# Mutating a nanobody against a bacterial BRO family N-terminal domain

The target was the N-terminal domain of a bacterial BRO family protein.

Target sequence: MAKKEVITYSQQTFENIKHTDENGTEFWYARELQKALEYTEYGKFLPVIKKAIEACRKTGFDEGNHFAHVSEMVNIGSGAERKMDSYKLSRYACYLIVMNGDPRKEVIALGQTYFAVKTRQNEI

Starting nanobody sequence: QVQLVETGGGLVQPGGSLRLSCTASGFTFDIYAMNWVRQAPGKGLEWLSGITGVNGLAYYADSVKGRFTISRDNAKNTLYLQMNSLQPDDTAVYFCAKDRDPGGGEDFSPEYFDYWGQGTQVTVSS

Folding the sequences together gives this model.
Amino acid sequence: MAKKEVITYSQQTFENIKHTDENGTEFWYARELQKALEYTEYGKFLPVIKKAIEACRKTGFDEGNHFAHVSEMVNIGSGAERKMDSYKLSRYACYLIVMNGDPRKEVIALGQTYFAVKTRQNEI
Amino acid sequence: QVQLVETGGGLVQPGGSLRLSCTASGFTFDIYAMNWVRQAPGKGLEWLSGITGVNGLAYYADSVKGRFTISRDNAKNTLYLQMNSLQPDDTAVYFCAKDRDPGGGEDFSPEYFDYWGQGTQVTVSS
Repeated sequence: MAKKEVITYSQQTFENIKHTDENGTEFWYARELQKALEYTEYGKFLPVIKKAIEACRKTGFDEGNHFAHVSEMVNIGSGAERKMDSYKLSRYACYLIVMNGDPRKEVIALGQTYFAVKTRQNEI
Repeated sequence: QVQLVETGGGLVQPGGSLRLSCTASGFTFDIYAMNWVRQAPGKGLEWLSGITGVNGLAYYADSVKGRFTISRDNAKNTLYLQMNSLQPDDTAVYFCAKDRDPGGGEDFSPEYFDYWGQGTQVTVSS
């Protein structure tokens, strides 16, 4: 697969997990973003989210609008599910998350481009 | 090595207050839910309260709502339980317990707690 095709495919991945609420506002679920960013363990992804929340607070934005708490039923193996803490993430929240991700991962760089480019286009 | 050490138990008169502390080490404290569980003499385990890691959301059993307050200080790796209006029925060994799953802690069942402290005795008596 050519490099250009890989980039396009990865951009479609982030778009494919985008959701829209009843008001037309886009959001992403944290556990779906985790998988798209190739974090195999939520425990490795949560510190990245924590850093993004801290960055959001320092800019004076209301992090509740960007990192909204939700409960999700999560598969914990052997057919069992557990109700667990998660987030609905704004585009800005996703941007802050990828800015705090492991820069050695190619998918992090693609995510930075996806969330930043869409944000800049919306500002114009 | 994960360790949880409870302190602050003791003898208190009915209507009194105590504050329990649990000092944690050996894991990334701030991403795990932490819990307080008690065991009264001759009885099973009773979950009392839990607090999530990242968001710090607190949850309580109906039996202690309004009297007990859970909190955490992630900088000190310490979990707290403020217990007010204590009655003889609150006499128990109180345990600090760690949730096994990052992001867990909304369906507070002891089967999800992978590490427990040694417990601290609370006795409410005249």

All structures and rankings here came from computed predictions, not from measurements of binding.

## R100→F + D101→Q

In CDR3 of the starting nanobody, the first template, R100→F + D101→Q was predicted to be tolerated, ranking about the same. Q101 replaced a salt bridge to target R82 with a hydrogen bond and still lay against target M84. Position 100 stayed peripheral, grazing target R82 instead of I76. New contacts from binder T52 and N55 to target D85 may have offset the lost charge pair. The template was unchanged.

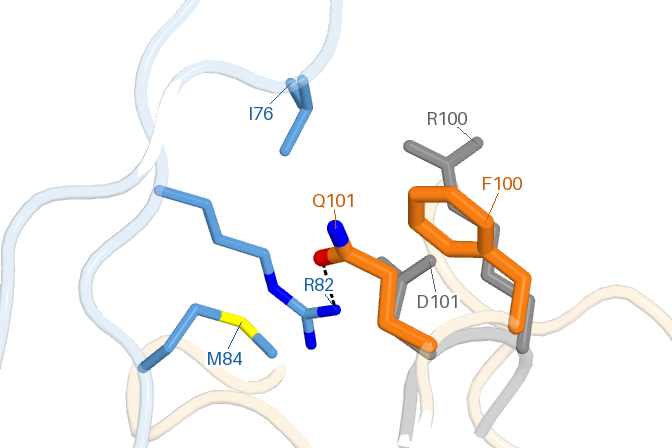
R100→F + D101→Q near target I76, R82 and M84, with old side chains in gray, new ones in orange and target residues in blue. The close-ups each come from a single predicted structure, whose polar contacts are dashed; the text goes by what most predictions agree on, which may be fewer bonds.

## Y112→D

The CDR3 mutation Y112→D ranked far worse than the template and was dropped. The tyrosine had rested against target R82, whereas the variant could not be placed reliably. Although aspartate can pair with arginine, its charge was apparently no substitute for a broad aromatic ring.

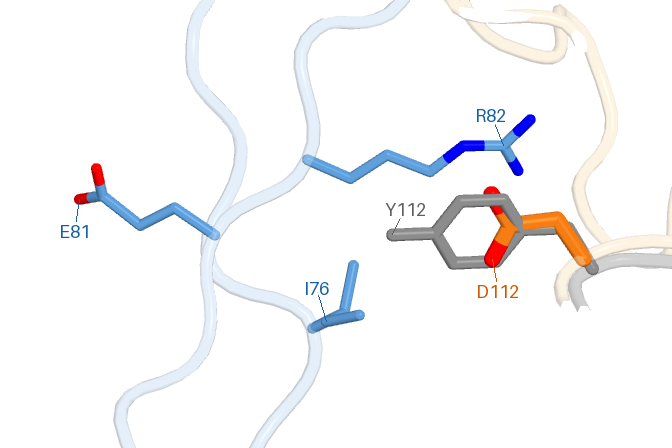
Y112→D beside target I76, E81 and R82.

## P102→I

P102→I, also in CDR3, was predicted to be very damaging and was not kept. The proline had sat against G43 in a target helix, and without it the binding geometry became uncertain. Glycine allows a close approach to the backbone, which may suit a compact, rigid ring better than a branched side chain.

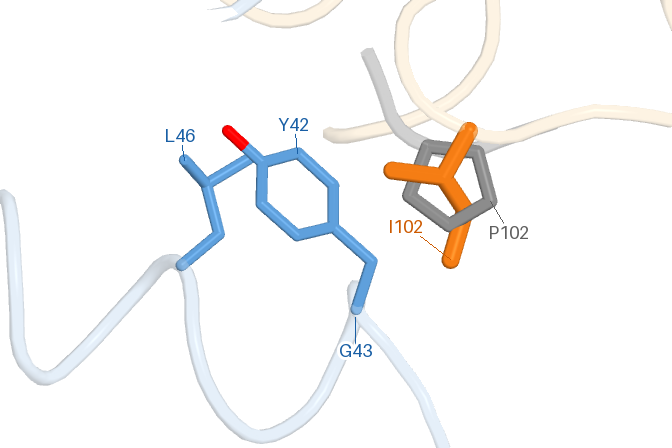
P102→I with target Y42, G43 and L46.

## G103→Y + G104→W

With G103→Y + G104→W, the nanobody came out far behind in the prediction, so both CDR3 glycines stayed. Binder G103 had shared a main-chain hydrogen bond with target D85, while G104 only brushed target R82 and M84. No dependable complex emerged. Two large rings may have crowded the interface or prevented a loop shape that glycine permits.

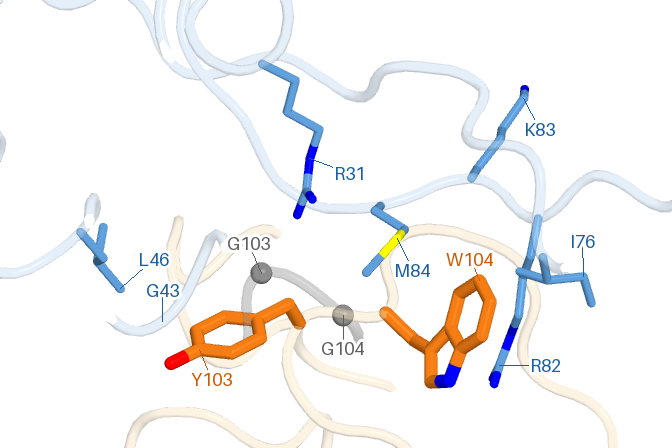
G103→Y + G104→W among target R31, G43, L46, I76, R82, K83 and M84.

## G104→D + D107→W

G104→D + D107→W was predicted to weaken binding greatly and was set aside. In the template's CDR3, D107 had formed a salt bridge with target R82, and G104 had made little contact. Either losing that bridge or restricting the loop could have been responsible, but the variant's placement was too uncertain to tell.

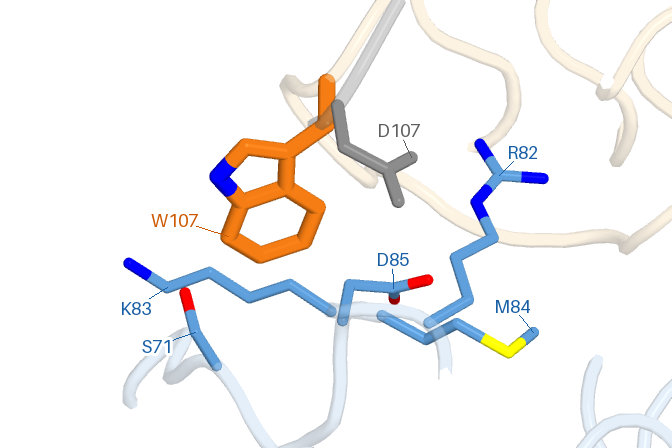
D107→W near target S71, R82, K83, M84 and D85.

## N55→Y + P102→F

Combining N55→Y in CDR2 with P102→F in CDR3 gave a far worse rank, and neither was retained. Binder N55 had hydrogen-bonded to target Y87, and P102 had met target G43. The variant had no convincing docked arrangement. Given the earlier isoleucine result, removing the proline may have been enough, leaving the tyrosine's effect unknown.

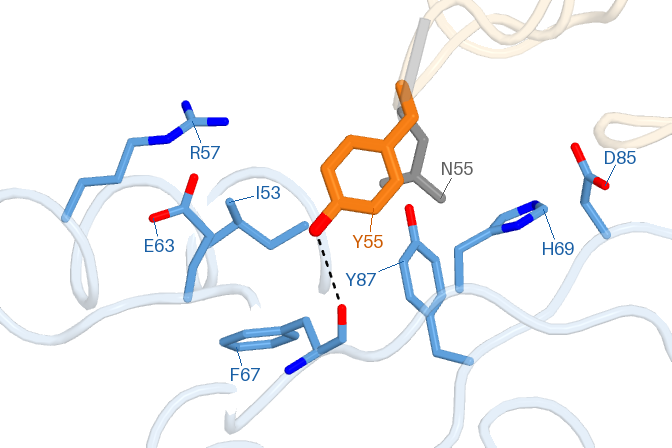
N55→Y with target I53, R57, E63, F67, H69, D85 and Y87.

## R100→V

R100→V came out far behind in the prediction and was discarded. The arginine had only skimmed target I76, so its contacts did not explain why the variant lacked a reliable placement. Since phenylalanine had been tolerated here alongside D101→Q, valine's branching next to the backbone may have disturbed CDR3.

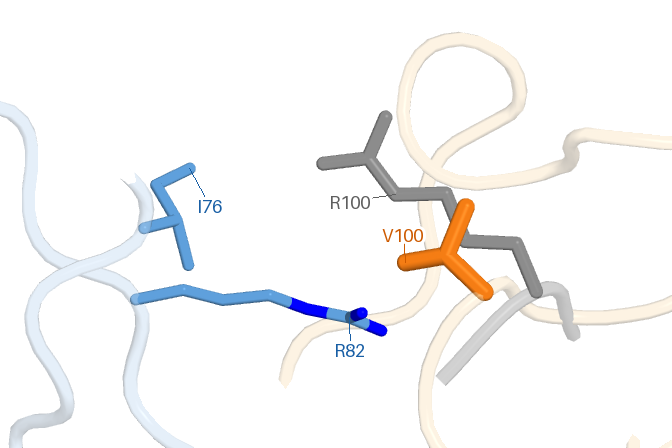
R100→V beside target I76 and R82.

## N55→R + L57→R

Predicted affinity increased with the CDR2 pair N55→R + L57→R, which became the template. Position 55 gave up its contact and hydrogen bond with target Y87 and lay against target H69. Binder L57 had touched that histidine, but R57 found no consistent partner.

Elsewhere, binder P102 gained contact with target Y42 and a backbone hydrogen bond to target R31, and binder Y112 reached target I76. Binder D30 fitted less closely against target K50, and binder E106 lost its hydrogen bond to target S71. The benefit may have come from this wider adjustment, and neither arginine could be credited alone.

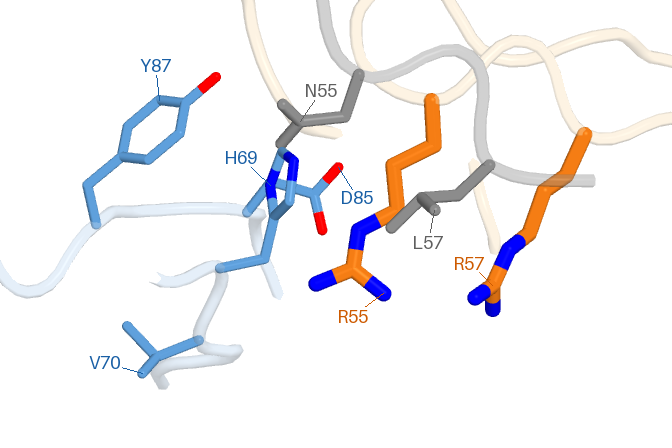
N55→R + L57→R near target H69, V70, D85 and Y87.

## R55→T + G105→D

Against the new template, R55→T + G105→D ranked far worse and was rejected. T55 still touched target H69. In CDR3, G105 had merely grazed target R82, whereas D105 pressed against target M84 and D85, bringing two negative charges together. Binder E106 gained a salt bridge to target K83, but D107 lost its bridge to target R82 and Y112 left target I76. Repulsion was a plausible cause, although shortening residue 55 may also have mattered.

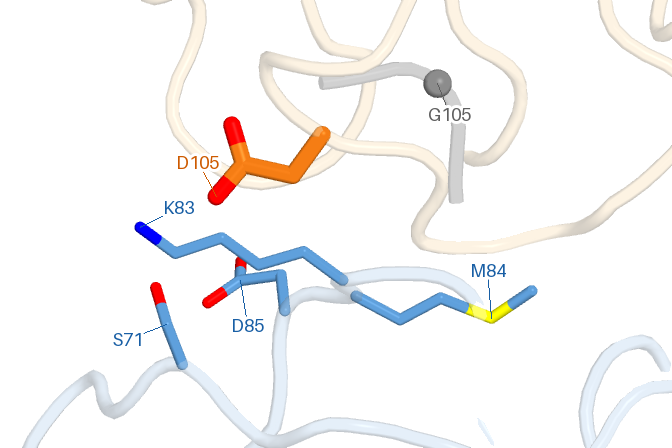
G105→D near target S71, K83, M84 and D85, with the old binder superimposed on the new pose.

## D30→S + Y112→D

D30→S + Y112→D was predicted to be severely damaging, and the template stood. D30 in CDR1 had formed a salt bridge with target K50, while Y112 had lain against target I76 and R82. The modelled complex was unreliable. Because Y112→D alone had already caused a large drop, this variant revealed little about serine at position 30.

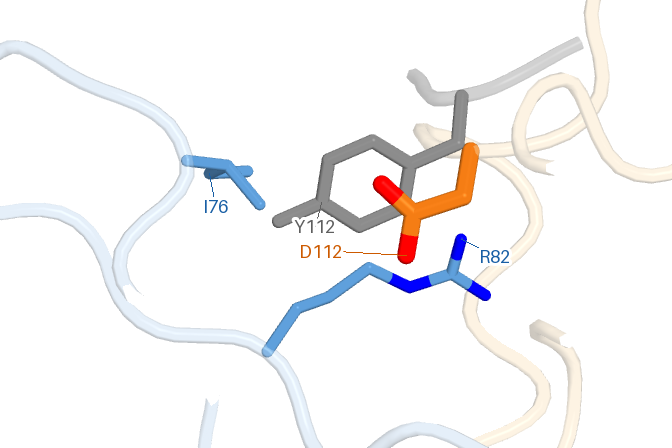
Y112→D with target I76 and R82.

## I31→L + D101→L

The variant I31→L + D101→L came out ahead in the prediction and was adopted as the template. In CDR1, residue 31 shifted along the target helix from G43 and L46 to L46 and P47. L101 gave up the salt bridge to target R82 but stayed against target M84, a natural partner for a nonpolar side chain.

Binder T52 and V54 gained contacts with target D85 and K50, respectively, and R55 hydrogen-bonded to the backbone of target F67. Binder P102 lost target R31 and Y42, and G103 lost its main-chain bond to target D85. Better nonpolar fit and closer CDR2 contact may have outweighed these losses, though the two mutations were not tested separately.

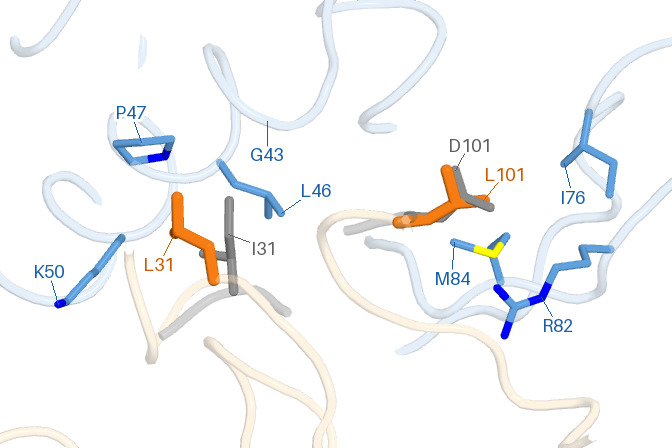
I31→L + D101→L among target G43, L46, P47, K50, I76, R82 and M84.

## D30→E

Predicted affinity decreased sharply with D30→E, so aspartate was retained. E30 preserved the salt bridge to target K50 and also lay against that lysine, while binder V54 lost its contact there. The longer side chain may have displaced V54, but these small changes did not fully explain so large a drop.

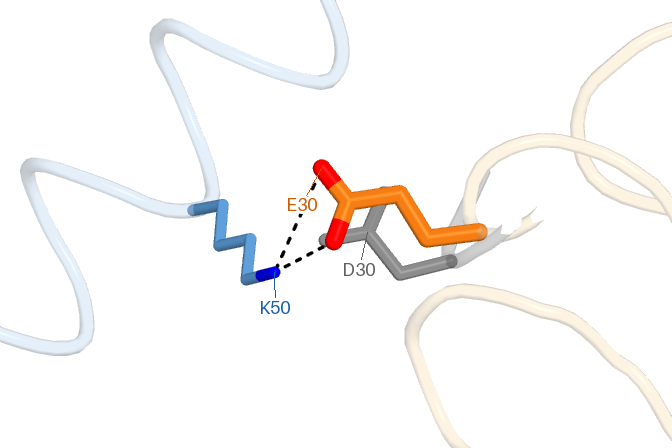
D30→E beside target K50.

## Y112→T

Y112→T ranked far worse and was not carried forward. Removing the ring that had rested on target R82 again left the nanobody without a trustworthy placement. Threonine is neutral, so the shared problem with aspartate was probably lost reach and aromatic surface rather than charge.

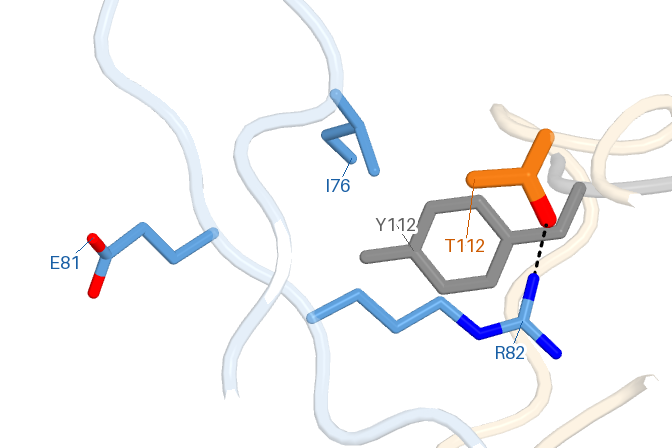
Y112→T near target I76, E81 and R82.

## E106→V

The CDR3 mutation E106→V was predicted to strengthen binding and entered the template. Glutamate had hydrogen-bonded to target H69 and S71 and touched M84, but it also lay near the negative target D85. Valine lost the H69, S71 and M84 interactions while keeping contact with target K83 and D85 and the main-chain hydrogen bond to K83.

Binder R55 gained contact with target I53 and a backbone hydrogen bond to target Y87, losing a salt bridge to D85 and a hydrogen bond to the S86 backbone. Binder D107 lost a bond to the target K83 backbone. Relief of charge repulsion was probably worth more than the polar bonds surrendered.

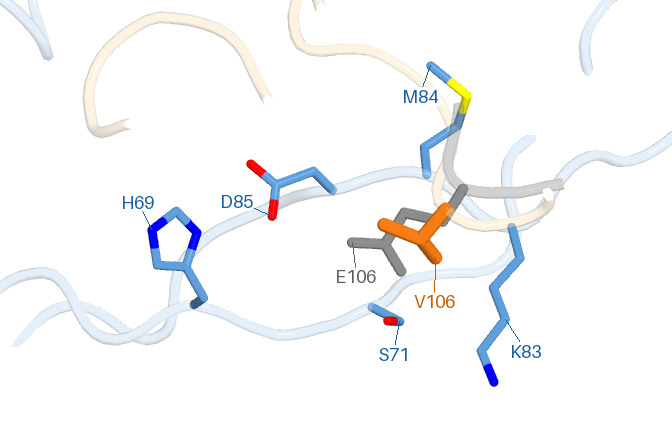
E106→V with target H69, S71, K83, M84 and D85.

## L31→V + L101→D

L31→V + L101→D ranked worse, and both leucines were kept. V31 still touched target L46 and P47. D101 restored the salt bridge to target R82 and stayed against M84, but lost the leucine's contact with target I76. Binder R55 also lost interactions with target I53, H69 and Y87. The result suggested that nonpolar contact served position 101 better than a charge pair, although V31 may have contributed.

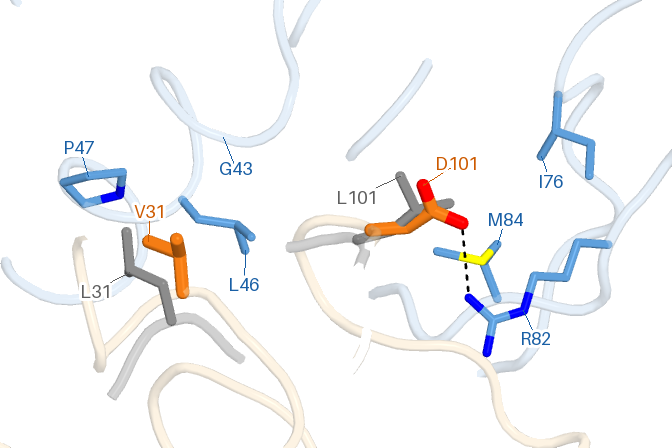
L31→V + L101→D among target G43, L46, P47, I76, R82 and M84.

## The final design and what the predictions favored

The best design carried I31→L + N55→R + L57→R + D101→L + E106→V. It ranked far better than the start, and its interface was predicted with confidence.

Final nanobody sequence: QVQLVETGGGLVQPGGSLRLSCTASGFTFDLYAMNWVRQAPGKGLEWLSGITGVRGRAYYADSVKGRFTISRDNAKNTLYLQMNSLQPDDTAVYFCAKDRLPGGGVDFSPEYFDYWGQGTQVTVSS

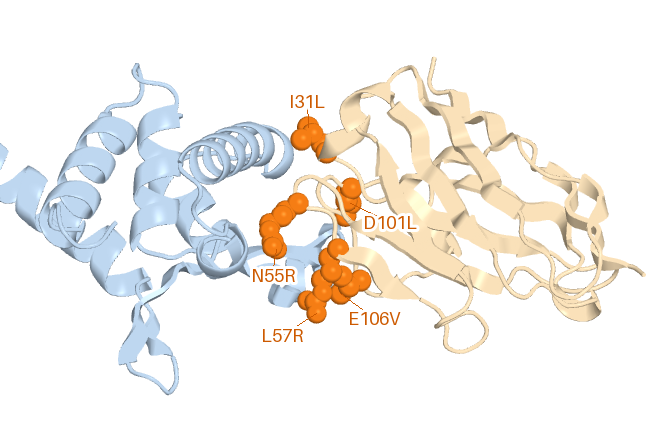
The final complex, with the target in pale blue, the binder in pale orange and side chains that differ from the start as orange spheres.

The predictions favored a CDR3 that followed the target strand from R82 to D85. Acidic binder D99 and D107 paired with target R82, and aromatic Y112 lay against it. Nonpolar binder L101 covered target I76 and M84, while G104 and the small, neutral V106 made main-chain hydrogen bonds to target D85 and K83, respectively.

Along the target helix, the preferred binder residues were proline at 102 against G43, leucine at 31 against L46 and P47, and a short acid at 30 sharing K50 with binder V54. In CDR2, the long R55 reached target I53, E63, F67, H69 and Y87, and R57 touched H69, although these arginines were only introduced together.

The predictions argued against short polar replacements for binder Y112, loss of P102, valine at 100 and glutamate at 30. They also disfavored acidic side chains close to target D85 and, on the evidence of paired mutations only, larger residues in place of the binder's glycines at 103 to 105.